Interviewer: The target is a NUMOD4 motif-containing HNH endonuclease from Nocardia, possibly just one domain. What chemical problem does this site pose?

Designer: Arginines and lysines lie among hydrophobic patches and exposed backbone, so a binder must satisfy charges and hydrogen bonds while covering greasy surface. All structures and binding effects here are computed, with nothing made or measured.

Interviewer: The target sequence is MDTAGMGEYSTEEIWLPVVGAEGRYSVSNQGRVRAEARVVVRSNGRPQTIKSCILKQATGAKEGYRGVGICYALGDDSRIRPVHHLVMEAFVGPRPEGMDTCHNNGDPGDNRLVNLRYDSRNENQIDAVRHGRNRQANKTHCPRGHAYDATNTVIHIRRDRSQRPERHCRPCANIRSAAYRDRQKAARKAA

The starting minibinder, 83 residues long, is SLKQKIKSLARESAKKNKDDPKGLKKAKKKILKIIDENDDDDDDEEYSQLKFQVEQFFAFVIARRFFSDDELDDLLEIFFDDN

Predicted structure:
């Protein structure tokens, strides 16, 4: 009963237009968002083709949800949209009244279509409790989406007048340290 | 480089205007104007990408509102990464 073709279809990345921004952005069943190739007018009046690109995502201060900046109309500021909303709107349709967009495995950063569902607000809150999540515990995440839990949190005391403790994200500190070392290597190689 | 100068300005402006959406929007417009004033036909893709990165960075800074200096540095690395 095992068919390789069916497995490949279930894992293949599919792209659909972001609802309300068709032609400007697309969203995939793997939770990626793409700005489409476009022509802009430079400050000198000349046109320039801008290549399509995968949007960078960052996490808001609460709930751990990943967001992207969407510009719905020329001249407007970008608005931050939750990625799981974009996925469900495009692949399933508008959110039914009284329902939330929920993550099946409890990980608010896992925006694959297969991990998403519409469900009642009450069931979403029950899922958060069952997965050891609650609103207080999930109010703060770092921009890369790591929860400020005991494993990820390093506390530093500010050296300025405030002397307030600050939470530092351990995985992000590791990322910053690695990026710094890579830049140091590149700078020496270019010299 | 222009990119490093803009990244530094974005960082300092965001720190100065923490939890001040009007100040952050003014800072964004000023930085975008600086990029326009330095637009050179020979660097077409770089200038357009830099403007896009500034727009994305400020959209998140304004929406997030409250962040530590480390979180600000993380946002800078996320949005000013060329990949």
């Amino acid at each position: 009963m095992d068919t390789a073709g069916m497995g490949e279809y279930s894992t293949e990345e599919i792209w659909l237009p972001v609802v309300g921004a068709e032609g400007r952005y697309s969203v995939s069943n793997q939770g990626r968002v793409r700005a489409e190739a476009r022509v802009v007018v430079r400050s000198n009046g000349r046109p320039q083709t801008i290549k399509s690109c995968i949007l960078k995502q960052a996490t808001g201060a609460k709930e751990g949800y990943r967001g992207v900046g969407i510009c719905y109309a020329l001249g407007d500021d970008s608005r931050i949209r939750p990625v799981h909303h974009l996925v469900m709107e495009a692949f399933v349709g508008p959110r039914p009244e009284g329902m939330d967009t929920c993550h099946n495995n409890g990980d608010p950063g896992d925006n694959r279509l297969v991990n998403l569902r519409y469900d009642s607000r009450n069931e979403n809150q029950i899922d958060a409790v069952r997965h050891g999540r609650n609103r207080q515990a999930n109010k703060t995440h770092c921009p890369r989406g790591h929860a400020y839990d005991a494993t990820n949190t390093v506390i530093h005391i500010r050296r300025d007048r405030s002397q307030r403790p600050e939470r530092h994200c351990r995985p992000c500190a590791n990322i910053r340290s690695a990026a710094y070392r890579d830049r140091q290597k590149a700078a020496r190689k270019a010299a | 480089s222009l990119k490093q100068k803009i990244k530094s300005l974005a960082r300092e402006s965001a720190k100065k205007n923490k939890d001040d959406p009007k100040g952050l929007k003014k800072a964004k417009k000023k930085i975008l104007k600086i990029i326009d004033e330095n637009d050179d036909d020979d660097d077409d893709e770089e200038y357009s990408q830099l403007k896009f990165q500034v727009e994305q960075f400020f959209a998140f800074v304004i929406a997030r509102r409250f962040f530590s200096d480390d979180e600000l540095d993380d946002l800078l690395e996320i949005f000013f990464d060329d990949n």

What happens on changing the binder's lysine 28 to arginine, aspartate 39 to glutamate, aspartate 74 to asparagine and leucine 75 to glutamate?

Designer: The candidate ranks far worse than the start and cannot be placed reliably. Originally, the first three form salt bridges with the target's Asp77, Arg42 and Arg176, respectively, and Leu75 covers its Pro143. Removing one charge and putting another against proline could both hurt.

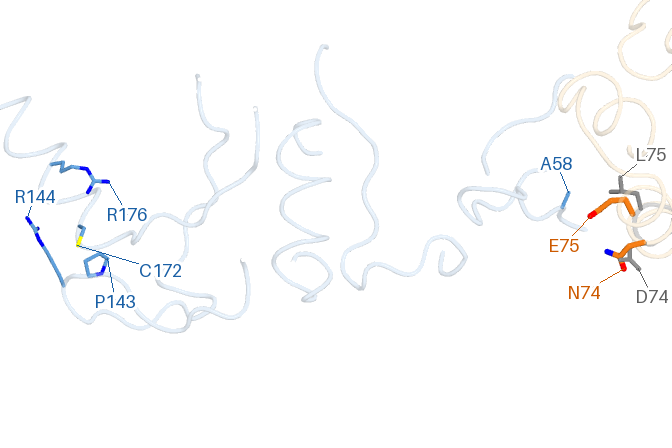
Aspartate 74 to asparagine and leucine 75 to glutamate near target Pro143 and Arg176, with old side chains gray, new ones orange and target residues blue. Only one of the repeated predictions is pictured each time, with dashes for its possible hydrogen bonds; the discussion ignores those that don't recur across predictions.

Interviewer: And aspartate 40 to glutamine, aspartate 44 to threonine, phenylalanine 52 to tryptophan and aspartate 74 to phenylalanine?

Designer: These are expected to reduce affinity sharply, and the pose is uncertain. The lost aspartates all lie near the target's Arg42 or Arg176, and tryptophan may crowd its Cys53 and Leu55, where the phenylalanine rests.

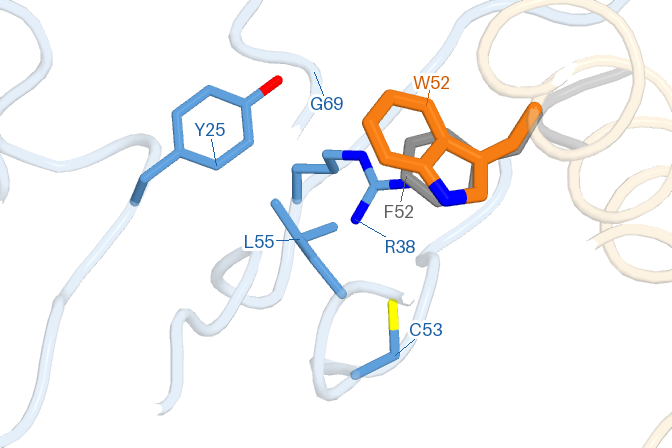
Phenylalanine 52 to tryptophan, overlaid on the earlier pose, near target Cys53 and Leu55.

Interviewer: What about aspartate 36 to threonine, aspartate 40 to glutamate, isoleucine 78 to valine and asparagine 83 to tryptophan?

Designer: That ranks far worse. Binder positions 36 and 83 let go of the target's Ser43 and Lys56, and position 40 stays uninvolved. The shorter valine only grazes the target's Pro143 and Arg144, which isoleucine covers.

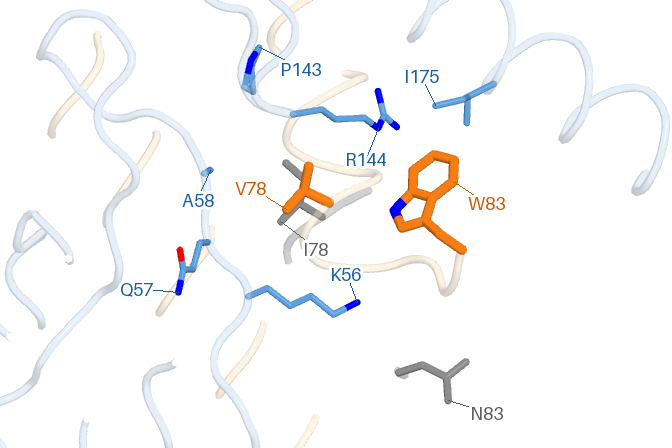
Isoleucine 78 to valine and asparagine 83 to tryptophan near target Lys56, Pro143 and Arg144.

Interviewer: Suppose we change aspartate 36 to asparagine, aspartate 39 to serine, aspartate 44 to proline and glutamate 45 to tryptophan?

Designer: The set is predicted to be very harmful, with no dependable placement. It strips away acids, including those paired with the target's Arg42, and proline may disturb the binder's third helix.

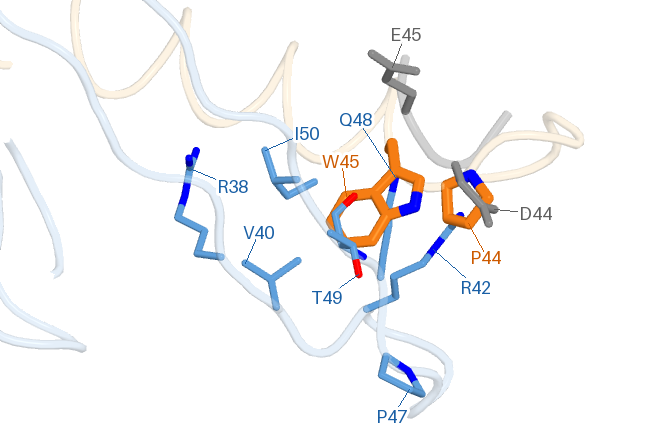
Glutamate 45 to tryptophan and aspartate 44 to proline, overlaid on the earlier pose, near target Arg42 and Gln48.

Interviewer: How about aspartate 44 to glutamine, phenylalanine 52 to serine and aspartate 74 to phenylalanine?

Designer: It ranks far worse, so the start remains the running best. No trustworthy pose emerges, but the candidate gives up the acids facing the target's Arg42 and Arg176 and the ring against its Leu55. Blame cannot be divided.

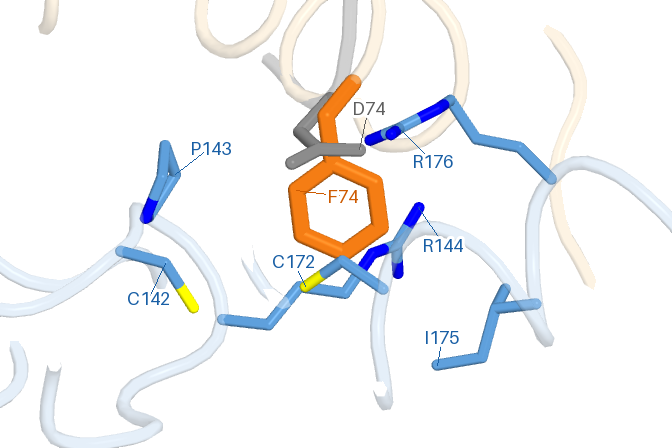
Aspartate 74 to phenylalanine, overlaid on the earlier pose, near target Pro143, Cys172 and Arg176.

Interviewer: And phenylalanine 52 to histidine alone?

Designer: This is expected to enhance affinity and becomes the running best. Phenylalanine lies against the target's Cys53 and Leu55. Histidine keeps Cys53, trades Leu55 for Ile50 and hydrogen-bonds to the backbone of target Lys51. A polar ring probably suits this exposed backbone, although contacts elsewhere shift too.

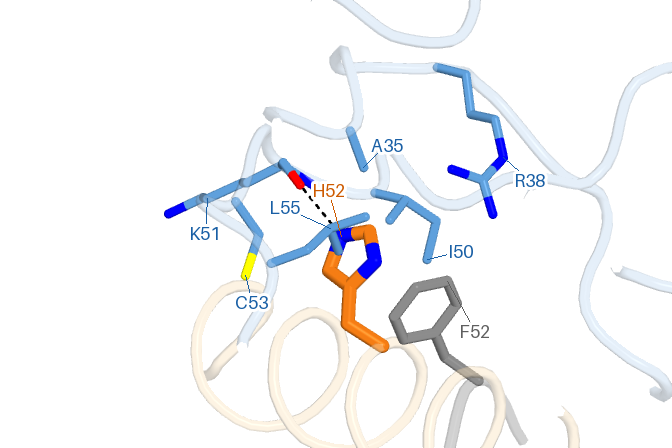
Phenylalanine 52 to histidine near target Ile50, Lys51 and Cys53.

Interviewer: What does glutamate 45 to aspartate do?

Designer: It is predicted to be harmless but no help, and is not kept. Both acids touch the target's Lys51. Aspartate adds a salt bridge, perhaps worth little because water competes for surface charges.

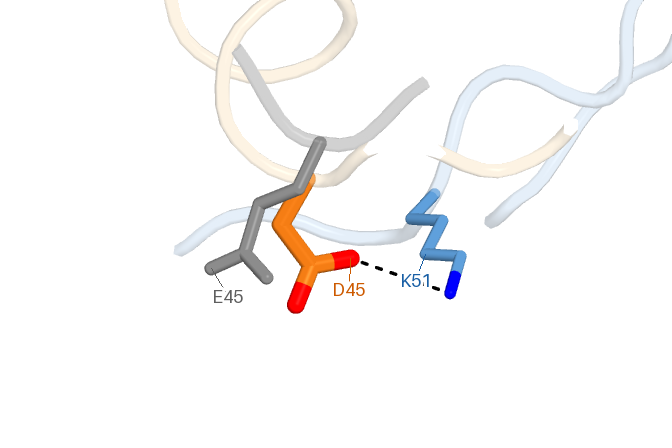
Glutamate 45 to aspartate beside target Lys51.

Interviewer: And phenylalanine 60 to leucine?

Designer: That ranks worse than the running best. Phenylalanine spans the target's Ala58, Gly67, Val68 and Ile80, while leucine reaches only Ile80. The binder's Arg64 also loses its hydrogen bonds to the backbone of target Thr59, Gly60 and His141, so the flat ring may seat this whole region.

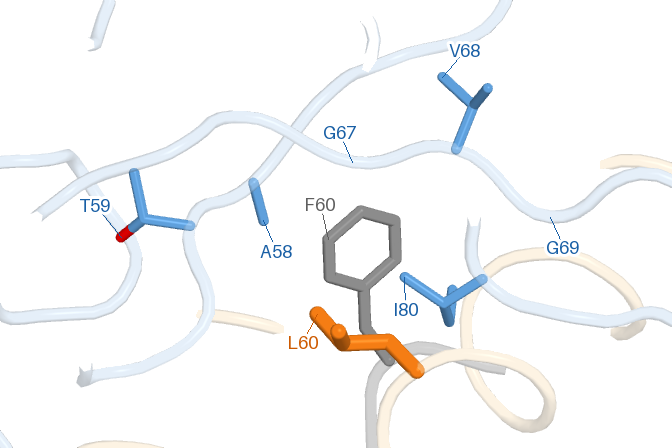
Phenylalanine 60 to leucine near target Ala58, Val68 and Ile80.

Interviewer: What of serine 48 to tyrosine, glutamine 56 to lysine and glutamate 71 to isoleucine?

Designer: A large drop in affinity is expected, and the binding mode is unclear. All the original side chains make hydrogen bonds: serine to the backbone of target Thr49 and Lys51, glutamine to that of Gly69, and glutamate to its Tyr148. The replacements probably cannot reproduce that geometry.

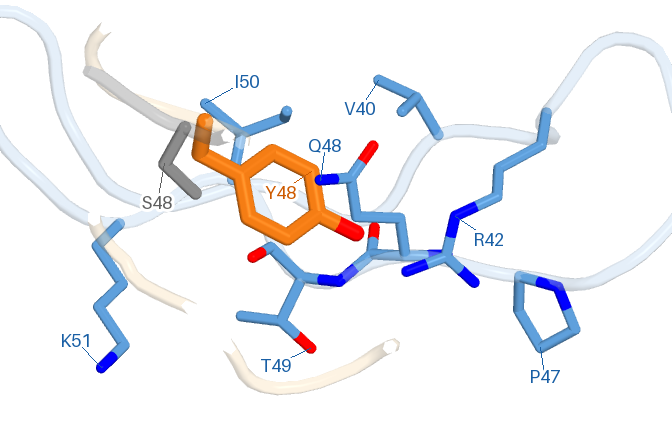
Serine 48 to tyrosine, overlaid on the earlier pose, near target Thr49, Ile50 and Lys51.

Interviewer: Consider lysine 18 to leucine, phenylalanine 60 to tyrosine, aspartate 70 to asparagine and isoleucine 78 to leucine.

Designer: Together they are predicted to be harmful. Leu18 removes a like charge near the target's Arg158, but Asn70 has only a hydrogen bond to its Arg176 in place of a salt bridge. Tyr60 loses the target's Gly67 and Val68, Leu78 leaves its Pro143, and the binder's Arg64 again loses its bonds to the backbone.

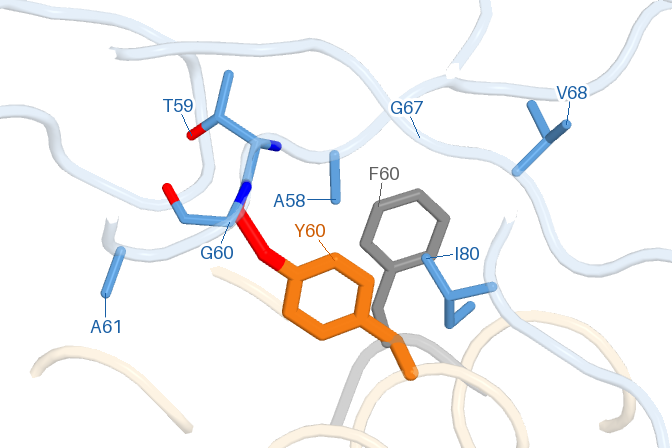
Phenylalanine 60 to tyrosine near target Ala58, Val68 and Ile80.

Interviewer: And serine 48 to arginine by itself?

Designer: It ranks far worse. Arginine still touches the target's Ile50, but forfeits serine's hydrogen bonds to the backbone and brings positive charge near its Arg38. With the tyrosine candidate, this suggests the position needs something small and polar.

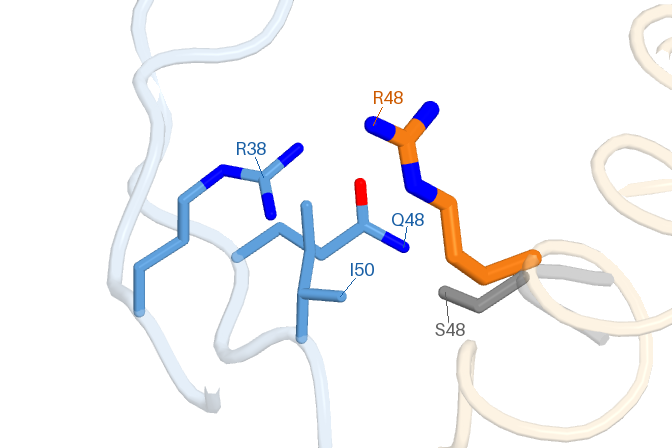
Serine 48 to arginine, with the old binder overlaid on the new pose, near target Arg38 and Ile50.

Interviewer: What about aspartate 39 to valine, aspartate 44 to glutamate and alanine 63 to histidine?

Designer: The combination is predicted to be helpful and becomes the running best. His63 adds the target's Gly60 to alanine's contact with Ile80. Val39 swaps a salt bridge with target Arg42 for a backbone hydrogen bond, while binder Asp36 takes over the charge pairing. Position 44, by now disengaged, just brushes the target as glutamate. No single change can claim the gain.

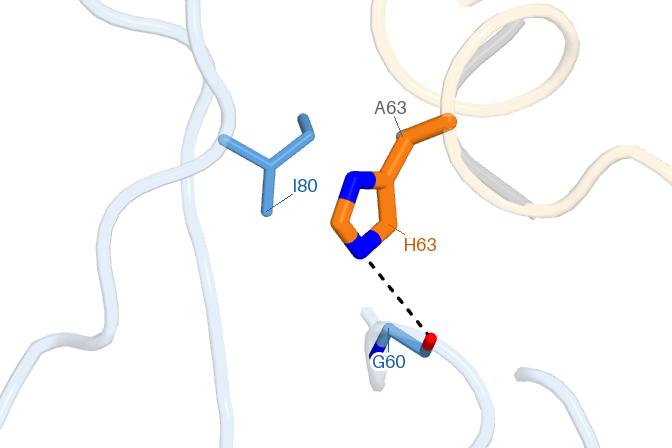
Alanine 63 to histidine near target Gly60 and Ile80.

Interviewer: And lysine 25 to arginine, leucine 32 to phenylalanine, lysine 51 to methionine and alanine 59 to isoleucine?

Designer: This ranks better, and all are carried forward. Met51 keeps contact with the target's Ile50 without lysine's charge near its Arg38. Ile59 lies against target Gly69, Ser78 and Arg79, where alanine hardly reaches, and binder His63 now hydrogen-bonds to that serine. Arg25 touches target Asp76, giving up a salt bridge with Asp77, and position 32 stays off the interface. Closer fit and less repulsion plausibly contribute.

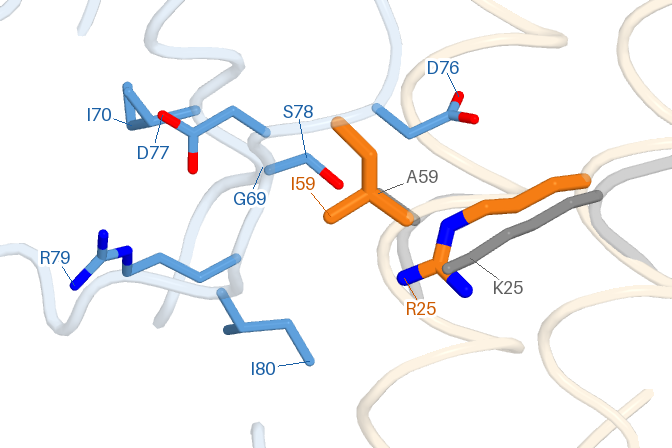
Alanine 59 to isoleucine and lysine 25 to arginine near target Gly69, Asp76, Ser78 and Arg79.

Interviewer: How does changing glutamate 44 to aspartate compare?

Designer: It ranks about level, so glutamate stays. Contact with the target's Thr49 and Lys51 gives way to a hydrogen bond with its Gln48, apparently an even trade.

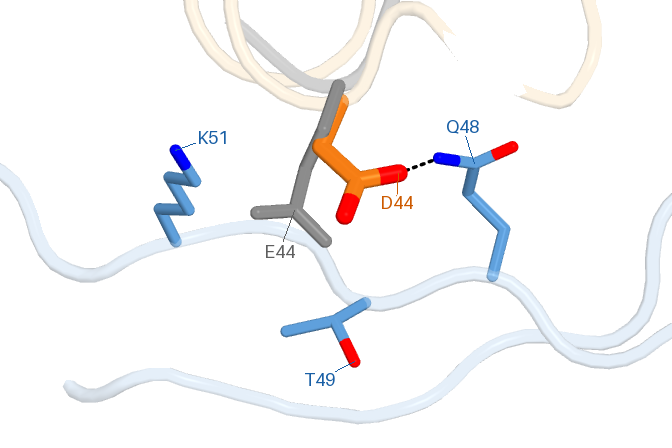
Glutamate 44 to aspartate near target Gln48, Thr49 and Lys51.

Interviewer: And phenylalanine 66 to tyrosine?

Designer: Predicted affinity is essentially unchanged, and phenylalanine stays. Neither ring has lasting contact with the target, so the hydroxyl seems to have little to offer.

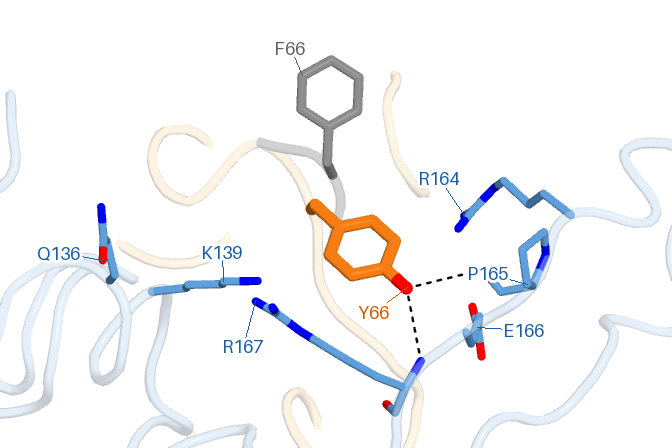
Phenylalanine 66 to tyrosine, with target Lys139, Arg164 and Glu166.

Interviewer: Which design is best overall?

Designer: The one carrying Arg25, Phe32, Val39, Glu44, Met51, His52, Ile59 and His63. It ranks far better than the start, with a confidently predicted interface.

Its sequence is SLKQKIKSLARESAKKNKDDPKGLRKAKKKIFKIIDENVDDDDEEEYSQLMHQVEQFFIFVIHRRFFSDDELDDLLEIFFDDN

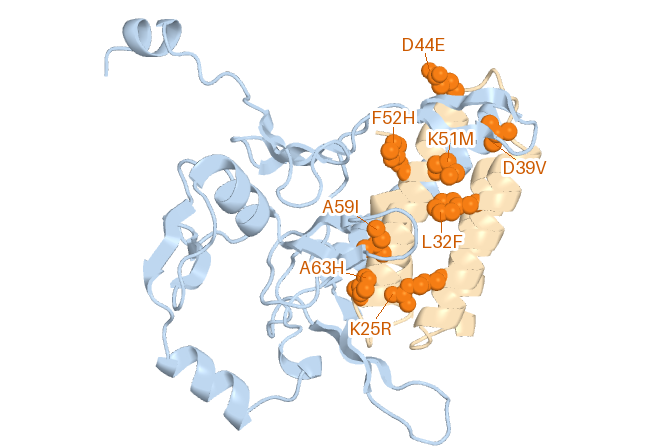
The final complex, with the target pale blue, the binder pale orange and side chains that differ from the start as orange spheres.

Interviewer: What does this target want from a binder?

Designer: The predictions favor small, polar Ser48 and the polar ring of His52 against the target's backbone around Lys51, and Phe60 across its Ala58, Val68 and Ile80. Single changes support those choices.

With less direct evidence, they favor hydrophobic Met51, Ile59, Leu75 and Ile78, and hydrogen bonds from Gln56, His63, Arg64 and Glu71, all on the binder. Acids meet the target's basic residues: binder Asp36 and Asp41 at its Arg42, and binder Asp70 and Asp74 at its Arg176. Either acid serves at binder positions 44 and 45.

They disfavor bulk at binder position 48, a smaller side chain at 60 and positive charge near the target's Arg38. Removing the acids that face its Arg176 also looks risky, though that appears only alongside other changes.